The target is bacterial uS11, a protein of the small ribosomal subunit.

Target sequence: MARKKNTKRKVKKNVPLGIAHIHTTFNNTIVTITDLNGNAVTWSSAGALGFKGSRKSTPFAAQLAAEAVAKAAMEHGMVKVETFITGPGPGREAAIRSLQAAGLEITAIKDVTAVPHNGCRPPKPPRG

The site is a largely helical surface with an adjoining strand and loop. The binder is a 119-residue nanobody, numbered sequentially along its chain rather than by an antibody scheme.

Starting binder: EVQLVESGGGVVQPGGSLRLSCAASGSISNILYTAWYRQAPGKQRELVALIRSSGSIHSADSVKGRFTISRVNAKDTVYLQMNSLRPEDTALYYCYMVLIRGLELGNYWGQGTLVTVSS

Backbone model:
Amino acid sequence: MARKKNTKRKVKKNVPLGIAHIHTTFNNTIVTITDLNGNAVTWSSAGALGFKGSRKSTPFAAQLAAEAVAKAAMEHGMVKVETFITGPGPGREAAIRSLQAAGLEITAIKDVTAVPHNGCRPPKPPRG
Amino acid sequence: EVQLVESGGGVVQPGGSLRLSCAASGSISNILYTAWYRQAPGKQRELVALIRSSGSIHSADSVKGRFTISRVNAKDTVYLQMNSLRPEDTALYYCYMVLIRGLELGNYWGQGTLVTVSS
């Protein structure tokens, strides 16, 4: 059952600066690192690491996902990231600390969670 | 291509021991994690133990003190020493690796080795 994702081997990008996106939900933790234009460099998630159910939102799963992504980004020459955090959950801080522990310098942390508009709260802001 | 081959499964009485082995072949480099997962009949797959490239180890609470994950210096073989086995440890045990290959993360699973604990 083991298989690679359907993604072709990527060329080294030499991307010293990037953006780390940490997205936590009650069902998963996803960590993506992009370049400054938002193009994906590497990603992982608790699910991709083999965790199931509520284990996918634990601090431990988040730590592993962030560590894997940071190390893969450093293979592309990444040194510094600005970090955007979305979603509630206990893994947020663990993911941030794991990025630093793996060797990336975090230049800024921005919590972009829109939780106050969740649920039954109308209306949405106008588009545009 | 990375291939993971497990061995060491079998039938054992409660209180017994088994040592599982996982050998990796193919072009492997930069192994980040090696782990053992298990899946018992009718249950979800669960993490049993994991070792990082640094040597740092994590074990599930249900197996702490009884199971030990270890790695040989060549980094192509990982072991799970299973002591004080109980009937609830009966499961298919899978080797799992996360590594960087060709500048991308790869996730690889073995086919599993069966452990049966019964009298």

All structures here are modeled, and every effect on binding is a prediction drawn from them. Mutations always refer to the binder, and each trial is compared with the current lead, initially the starting design.

## Trial 1: Y33->S + R101->G

Y33 in CDR1 packs against target L49, L64 and E67, hydrogen-bonding to E67 and the L64 backbone. R101 in CDR3 lies near the like-charged target R9. Scoring the pair suggests far poorer predicted binding. No reliable pose emerges. Serine probably cannot replace the ring's packing and reach, though either mutation could contribute.

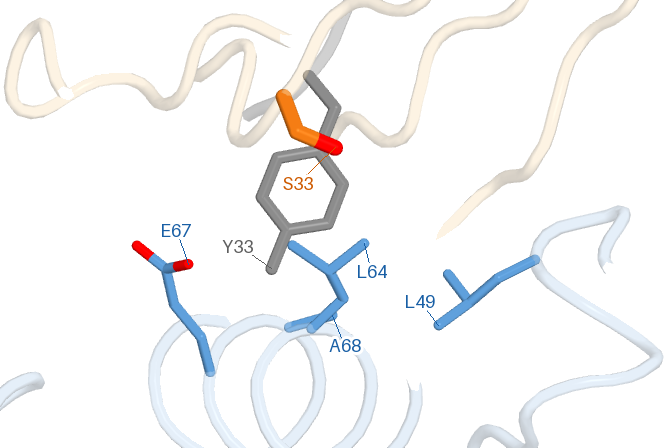
Y33->S beside target L49, L64 and E67, with the old side chain gray, the new one orange and target residues blue. The close-ups each come from a single predicted structure, whose polar contacts are dashed; the text counts only contacts that most of the models share.

## Trial 2: N30->D + L103->Q

N30 in CDR1 hydrogen-bonds to target E75. L103 in CDR3 packs on target K12 and E75, and its backbone bonds to H76. Our model suggests that the pair hinders recognition of the target. Q103 adds hydrogen bonds to the target's K13 and E75 backbones, but D30 makes no stable contact and binder Y33 loses its hydrogen bonds. Repulsion between aspartate and target E75 is one possible cause.

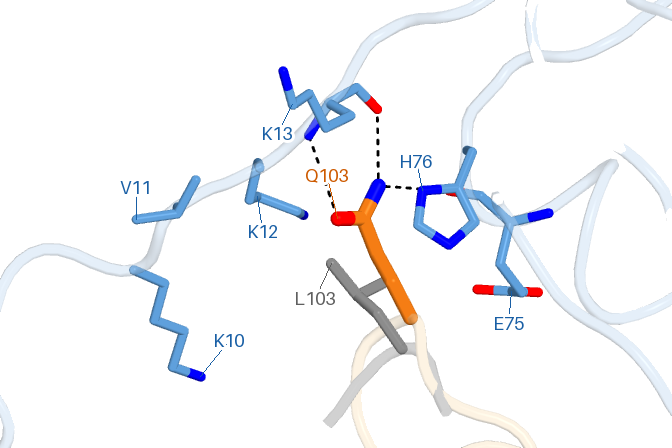
L103->Q near target K12, K13, E75 and H76.

## Trial 3: H58->M

H58 in CDR2 rests against target F60. The methionine variant is flagged as probably much looser than the current lead, and the model cannot place it with confidence. This single mutation suggests that a flat ring suits F60 better than a flexible chain does.

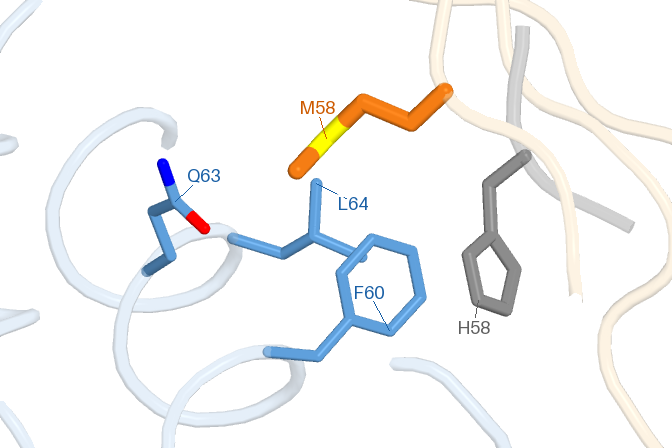
H58->M beside target F60, Q63 and L64.

## Trial 4: R52->K + S53->G

In CDR2, R52 forms a salt bridge with target E67, while S53 grazes target K71. Of the current lead and this variant, the better predicted binder is the lead. Lysine keeps the bridge and packs on E67, while G53 has no lasting contact. Arginine's broader hydrogen-bonding group may matter, or glycine may loosen the loop.

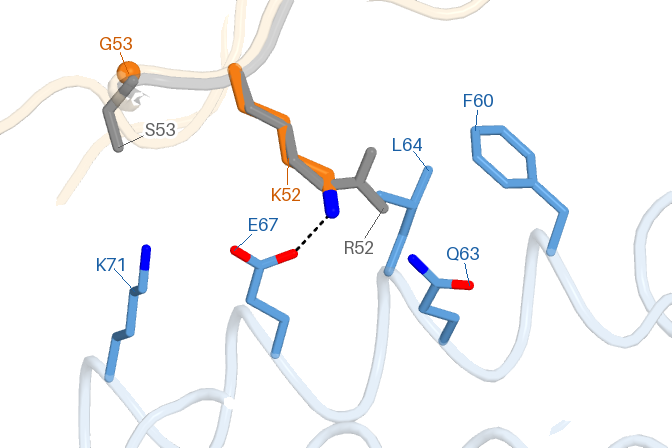
R52->K + S53->G near target E67 and K71.

## Trial 5: R52->Y + N107->T

R52 pairs with target E67, and N107 in CDR3 brushes target A48 and L49. Once assessed, the variant is predicted to underperform the current lead by a wide margin. It has no dependable pose. Tyrosine cannot form a salt bridge, a plausible cause, although N107->T is not tested separately.

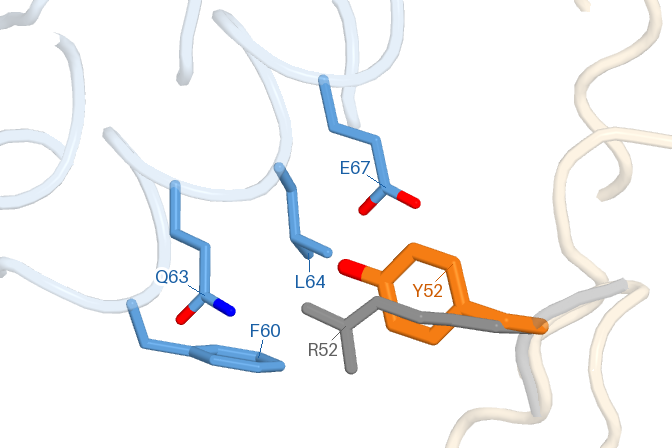
R52->Y, overlaid on the current lead's pose, near target F60, L64 and E67.

## Trial 6: S29->Y + E104->Q

S29 in CDR1 has no stable target contact, and E104 in CDR3 packs on target K10. Scoring the pair suggests better predicted binding, so it becomes the current lead. Neither new residue holds a contact in this model, leaving the gain unexplained.

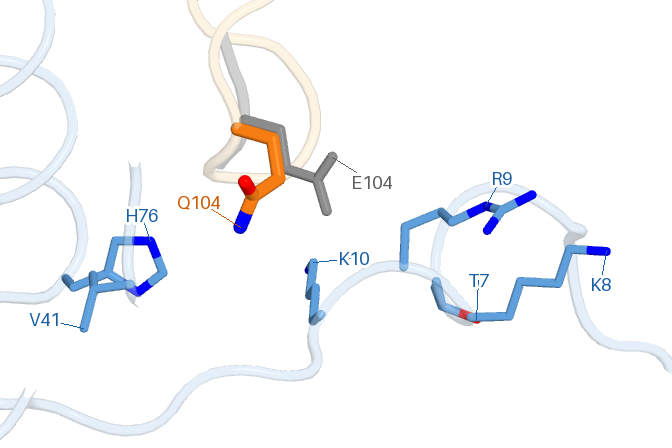
E104->Q near target K10, V41 and H76.

## Trial 7: L103->G

In the current lead, L103 packs on target E75 and H76, and its backbone bonds to H76. Our model suggests that glycine enhances recognition, and it is carried forward. The G103 backbone now bonds to both E75 and H76, although binder Y33 loses packing on target A68. Removing the side chain may let the main chain settle against the end of the helix.

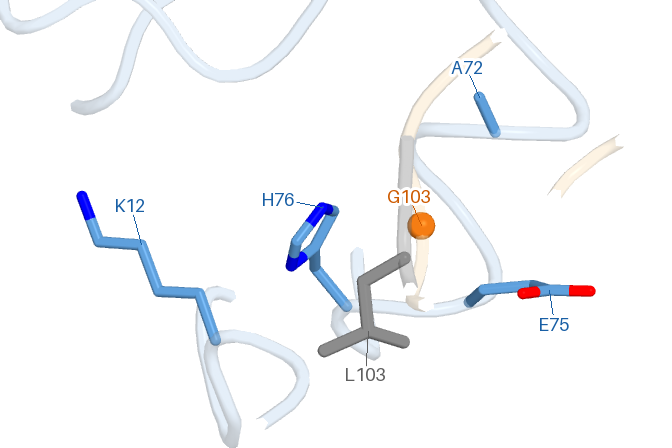
L103->G beside target E75 and H76.

## Trial 8: V98->L + L99->D

In CDR3, V98 just reaches target L49, and L99 has no consistent contact. This pair is flagged as probably tighter in the model and becomes the current lead. L98 skims target L49 and A68, while D99 remains unengaged. Binder L50 gains packing on target L64, and binder Y96 loses its bond to the target A48 backbone. These small shifts do not clearly explain the gain.

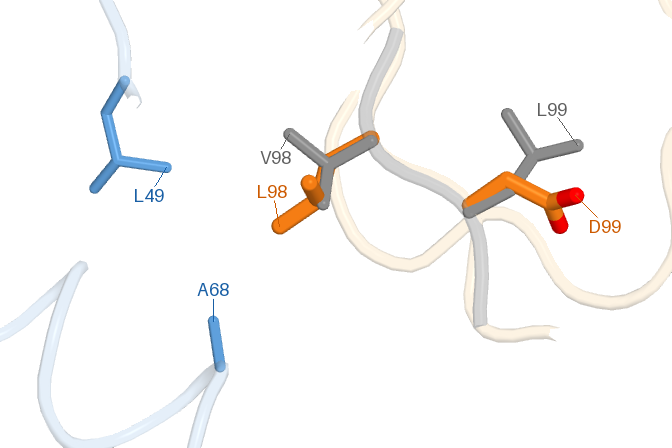
V98->L + L99->D near target L49 and A68.

## Trial 9: G102->A

G102 in CDR3 hydrogen-bonds through its backbone to target E75. Of the current lead and the alanine variant, neither is predicted to bind better, so the lead stays. A102 keeps the bond, as expected of a main-chain contact.

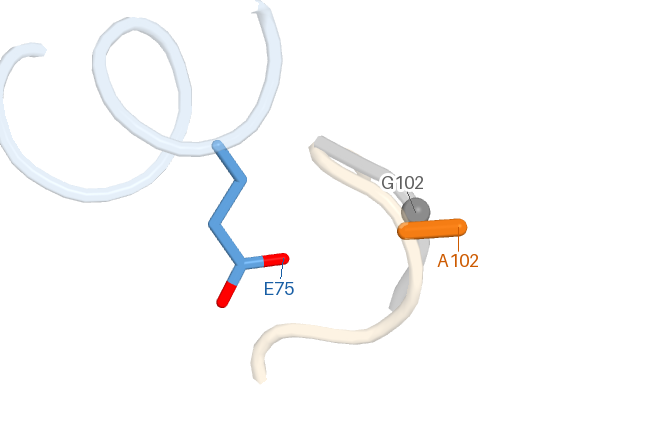
G102->A beside target E75.

## Trial 10: Y33->D + Y96->K

Y33 packs and hydrogen-bonds around target L49, L64 and E67, and Y96 in CDR3 also packs on L49. On assessment, the variant is predicted to fall far below the current lead. No convincing pose is found. Both mutations put charge beside a hydrophobic patch, and D33 may also repel target E67, so either could be responsible.

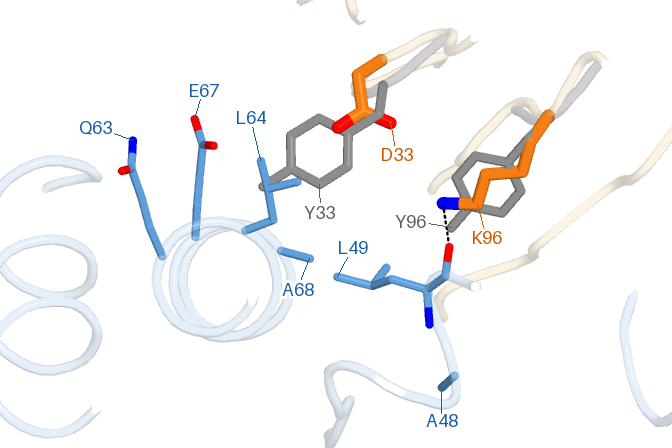
Y33->D + Y96->K around target L49, L64 and E67.

## Trial 11: Y96->W

Here Y96, which packs on target L49, changes alone. Scoring the tryptophan suggests essentially unchanged predicted binding, and the lead is retained. W96 still covers L49, which gains packing from binder L98 but loses it from binder Y33. Either aromatic ring seems adequate.

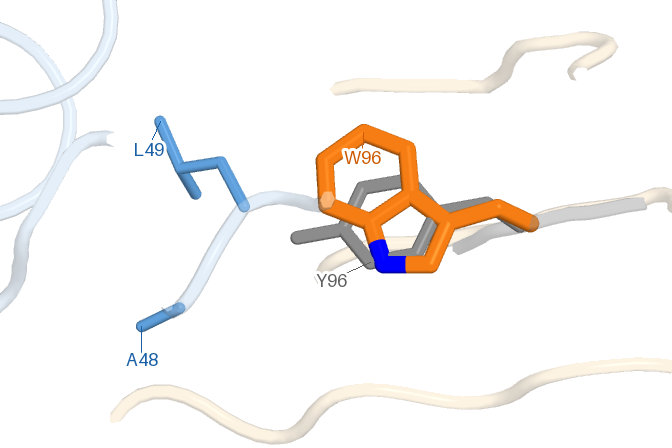
Y96->W beside target A48 and L49.

## Trial 12: R101->K + G102->R

R101 now only grazes target E75, to which the G102 backbone bonds. Our model suggests that the pair does not affect recognition, and it is not kept. K101 brushes E75, and R102 brushes E75 and H76 without the backbone bond. Neither forms a salt bridge, which may be why the added charge brings nothing.

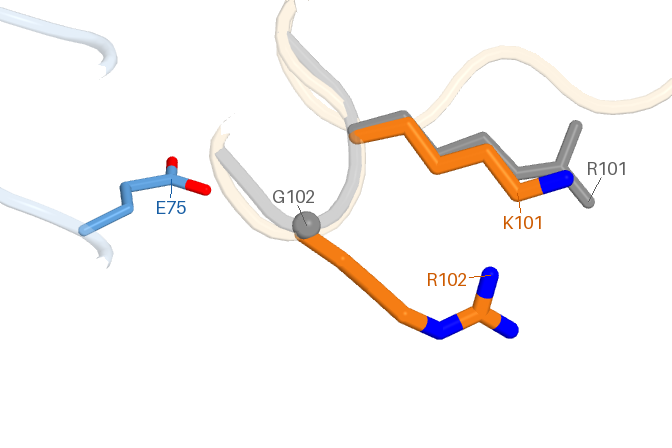
R101->K + G102->R near target E75.

## Trial 13: Q104->H

In the current lead, Q104 hydrogen-bonds to the backbone of target V41. Histidine is flagged as probably indistinguishable in predicted binding, so glutamine stays. H104 makes no stable contact, which suggests that the V41 bond contributes little.

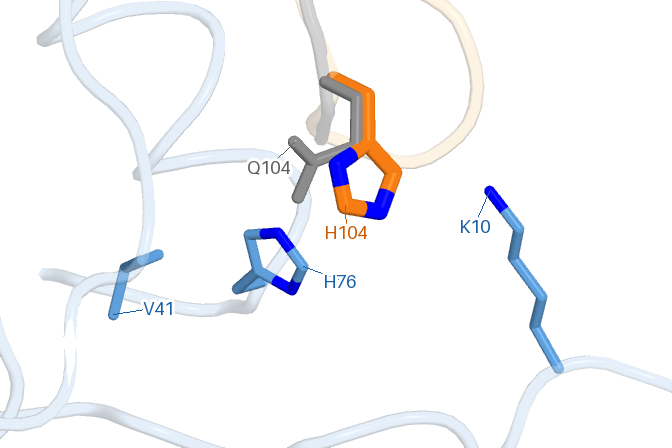
Q104->H near target K10, V41 and H76.

## Trial 14: G102->R

G102, whose backbone bonds to target E75, now becomes arginine alone. Between this variant and the current lead, the prediction favors neither, and the lead stands. R102 preserves the bond. With alanine also tolerated, the side chain here appears to matter little.

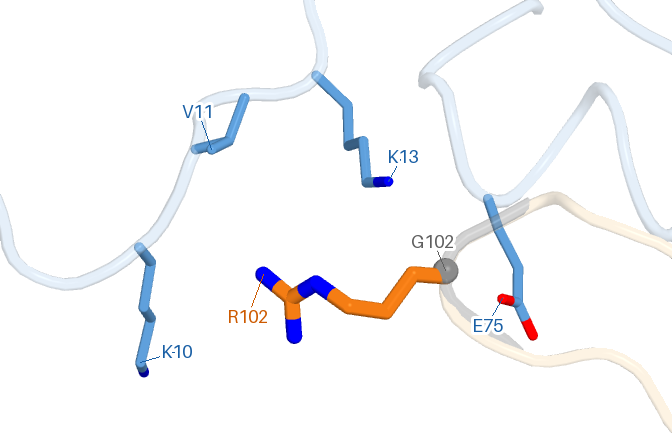
G102->R near target K10, K13 and E75.

## Trial 15: I100->L + G102->A

I100 in CDR3 packs on target K71, A72 and E75, next to the G102 backbone bond to E75. Once assessed, the variant is predicted to perform like the current lead, which remains. Both sets of contacts survive, presumably because leucine supplies similar hydrophobic bulk. Binder N30 loses its bond to E75 at no evident cost.

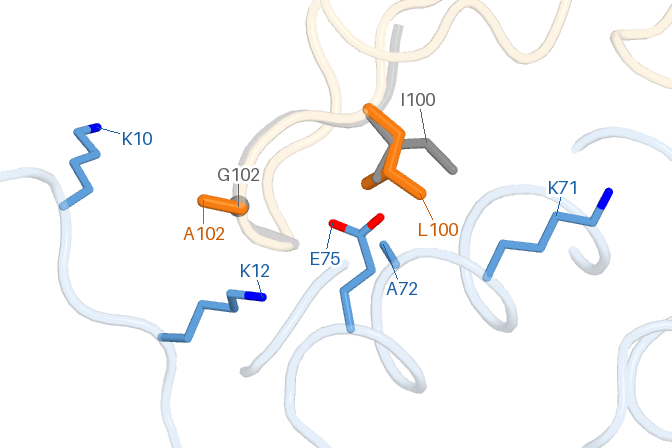
I100->L + G102->A near target K71, A72 and E75.

## Trial 16: L50->I + L105->W

L50 in CDR2 packs on target L64, and L105 in CDR3 sits against target A68, V69 and A72. Scoring the pair suggests poorer predicted binding. I50 touches both L64 and F60, while W105 keeps A68 and A72 but trades V69 for target S44. Tryptophan may be too bulky to seat as leucine does, though its effect is not isolated.

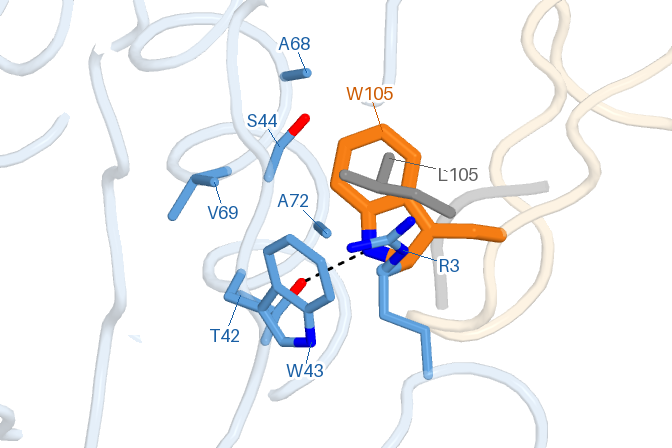
L105->W beside target S44, A68, V69 and A72.

## Trial 17: L32->G

L32 in CDR1 packs on target A68 and K71. Our model suggests that glycine hinders recognition. G32 holds no contact, the pose shifts, and binder Y33 loses its packing on target L49 and its hydrogen bonds to L64 and E67. Leucine probably both covers the helix and braces its neighbor.

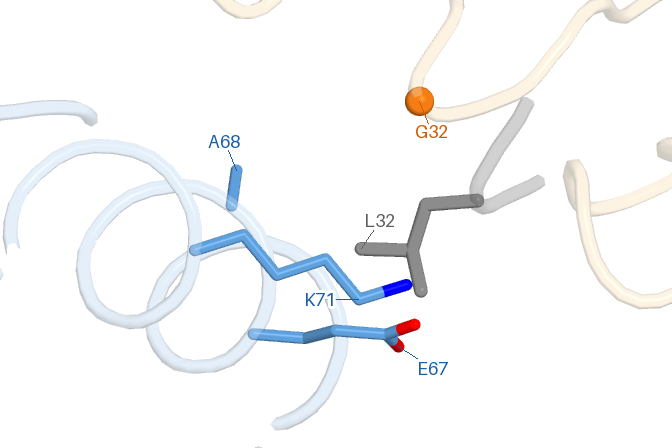
L32->G near target E67, A68 and K71.

## What the predictions favor

The best design overall is the lead from trial 8, carrying S29->Y + V98->L + L99->D + L103->G + E104->Q. It has a confidently modeled interface and is predicted to bind far better than the start.

Final binder: EVQLVESGGGVVQPGGSLRLSCAASGSIYNILYTAWYRQAPGKQRELVALIRSSGSIHSADSVKGRFTISRVNAKDTVYLQMNSLRPEDTALYYCYMLDIRGGQLGNYWGQGTLVTVSS

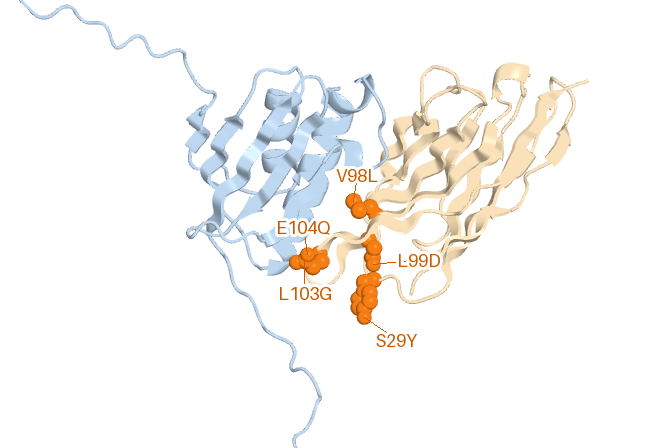
The whole final complex, with the target pale blue, the binder pale orange and side chains that differ from the start as orange spheres.

The predictions favor hydrophobic cover along the target helix, with binder L32 on A68 and K71, isoleucine or leucine at 100 on K71, A72 and E75, and L105 on A68, V69 and A72. They favor rings at three binder positions: H58 against target F60, tyrosine or tryptophan at 96 against L49, and Y33 across L49, L64 and E67. Binder R52 supplies the positive partner for target E67. The support for Y33, R52 and L105 comes from paired mutations and is less direct than that for L32 and H58. Binder framework residues Y37, Q44, R45, L47 and W109 meet the target stretch from L49 to K52, but remain untested.

Near target E75 and H76, the models prefer main-chain hydrogen bonds, with glycine at binder 103 and latitude at 102 and 104. They argue against stripping the side chain at 32 or replacing the ring at 58 with a flexible chain, and more tentatively against charge at 33 or 96, an acid at 30 and extra bulk at 105.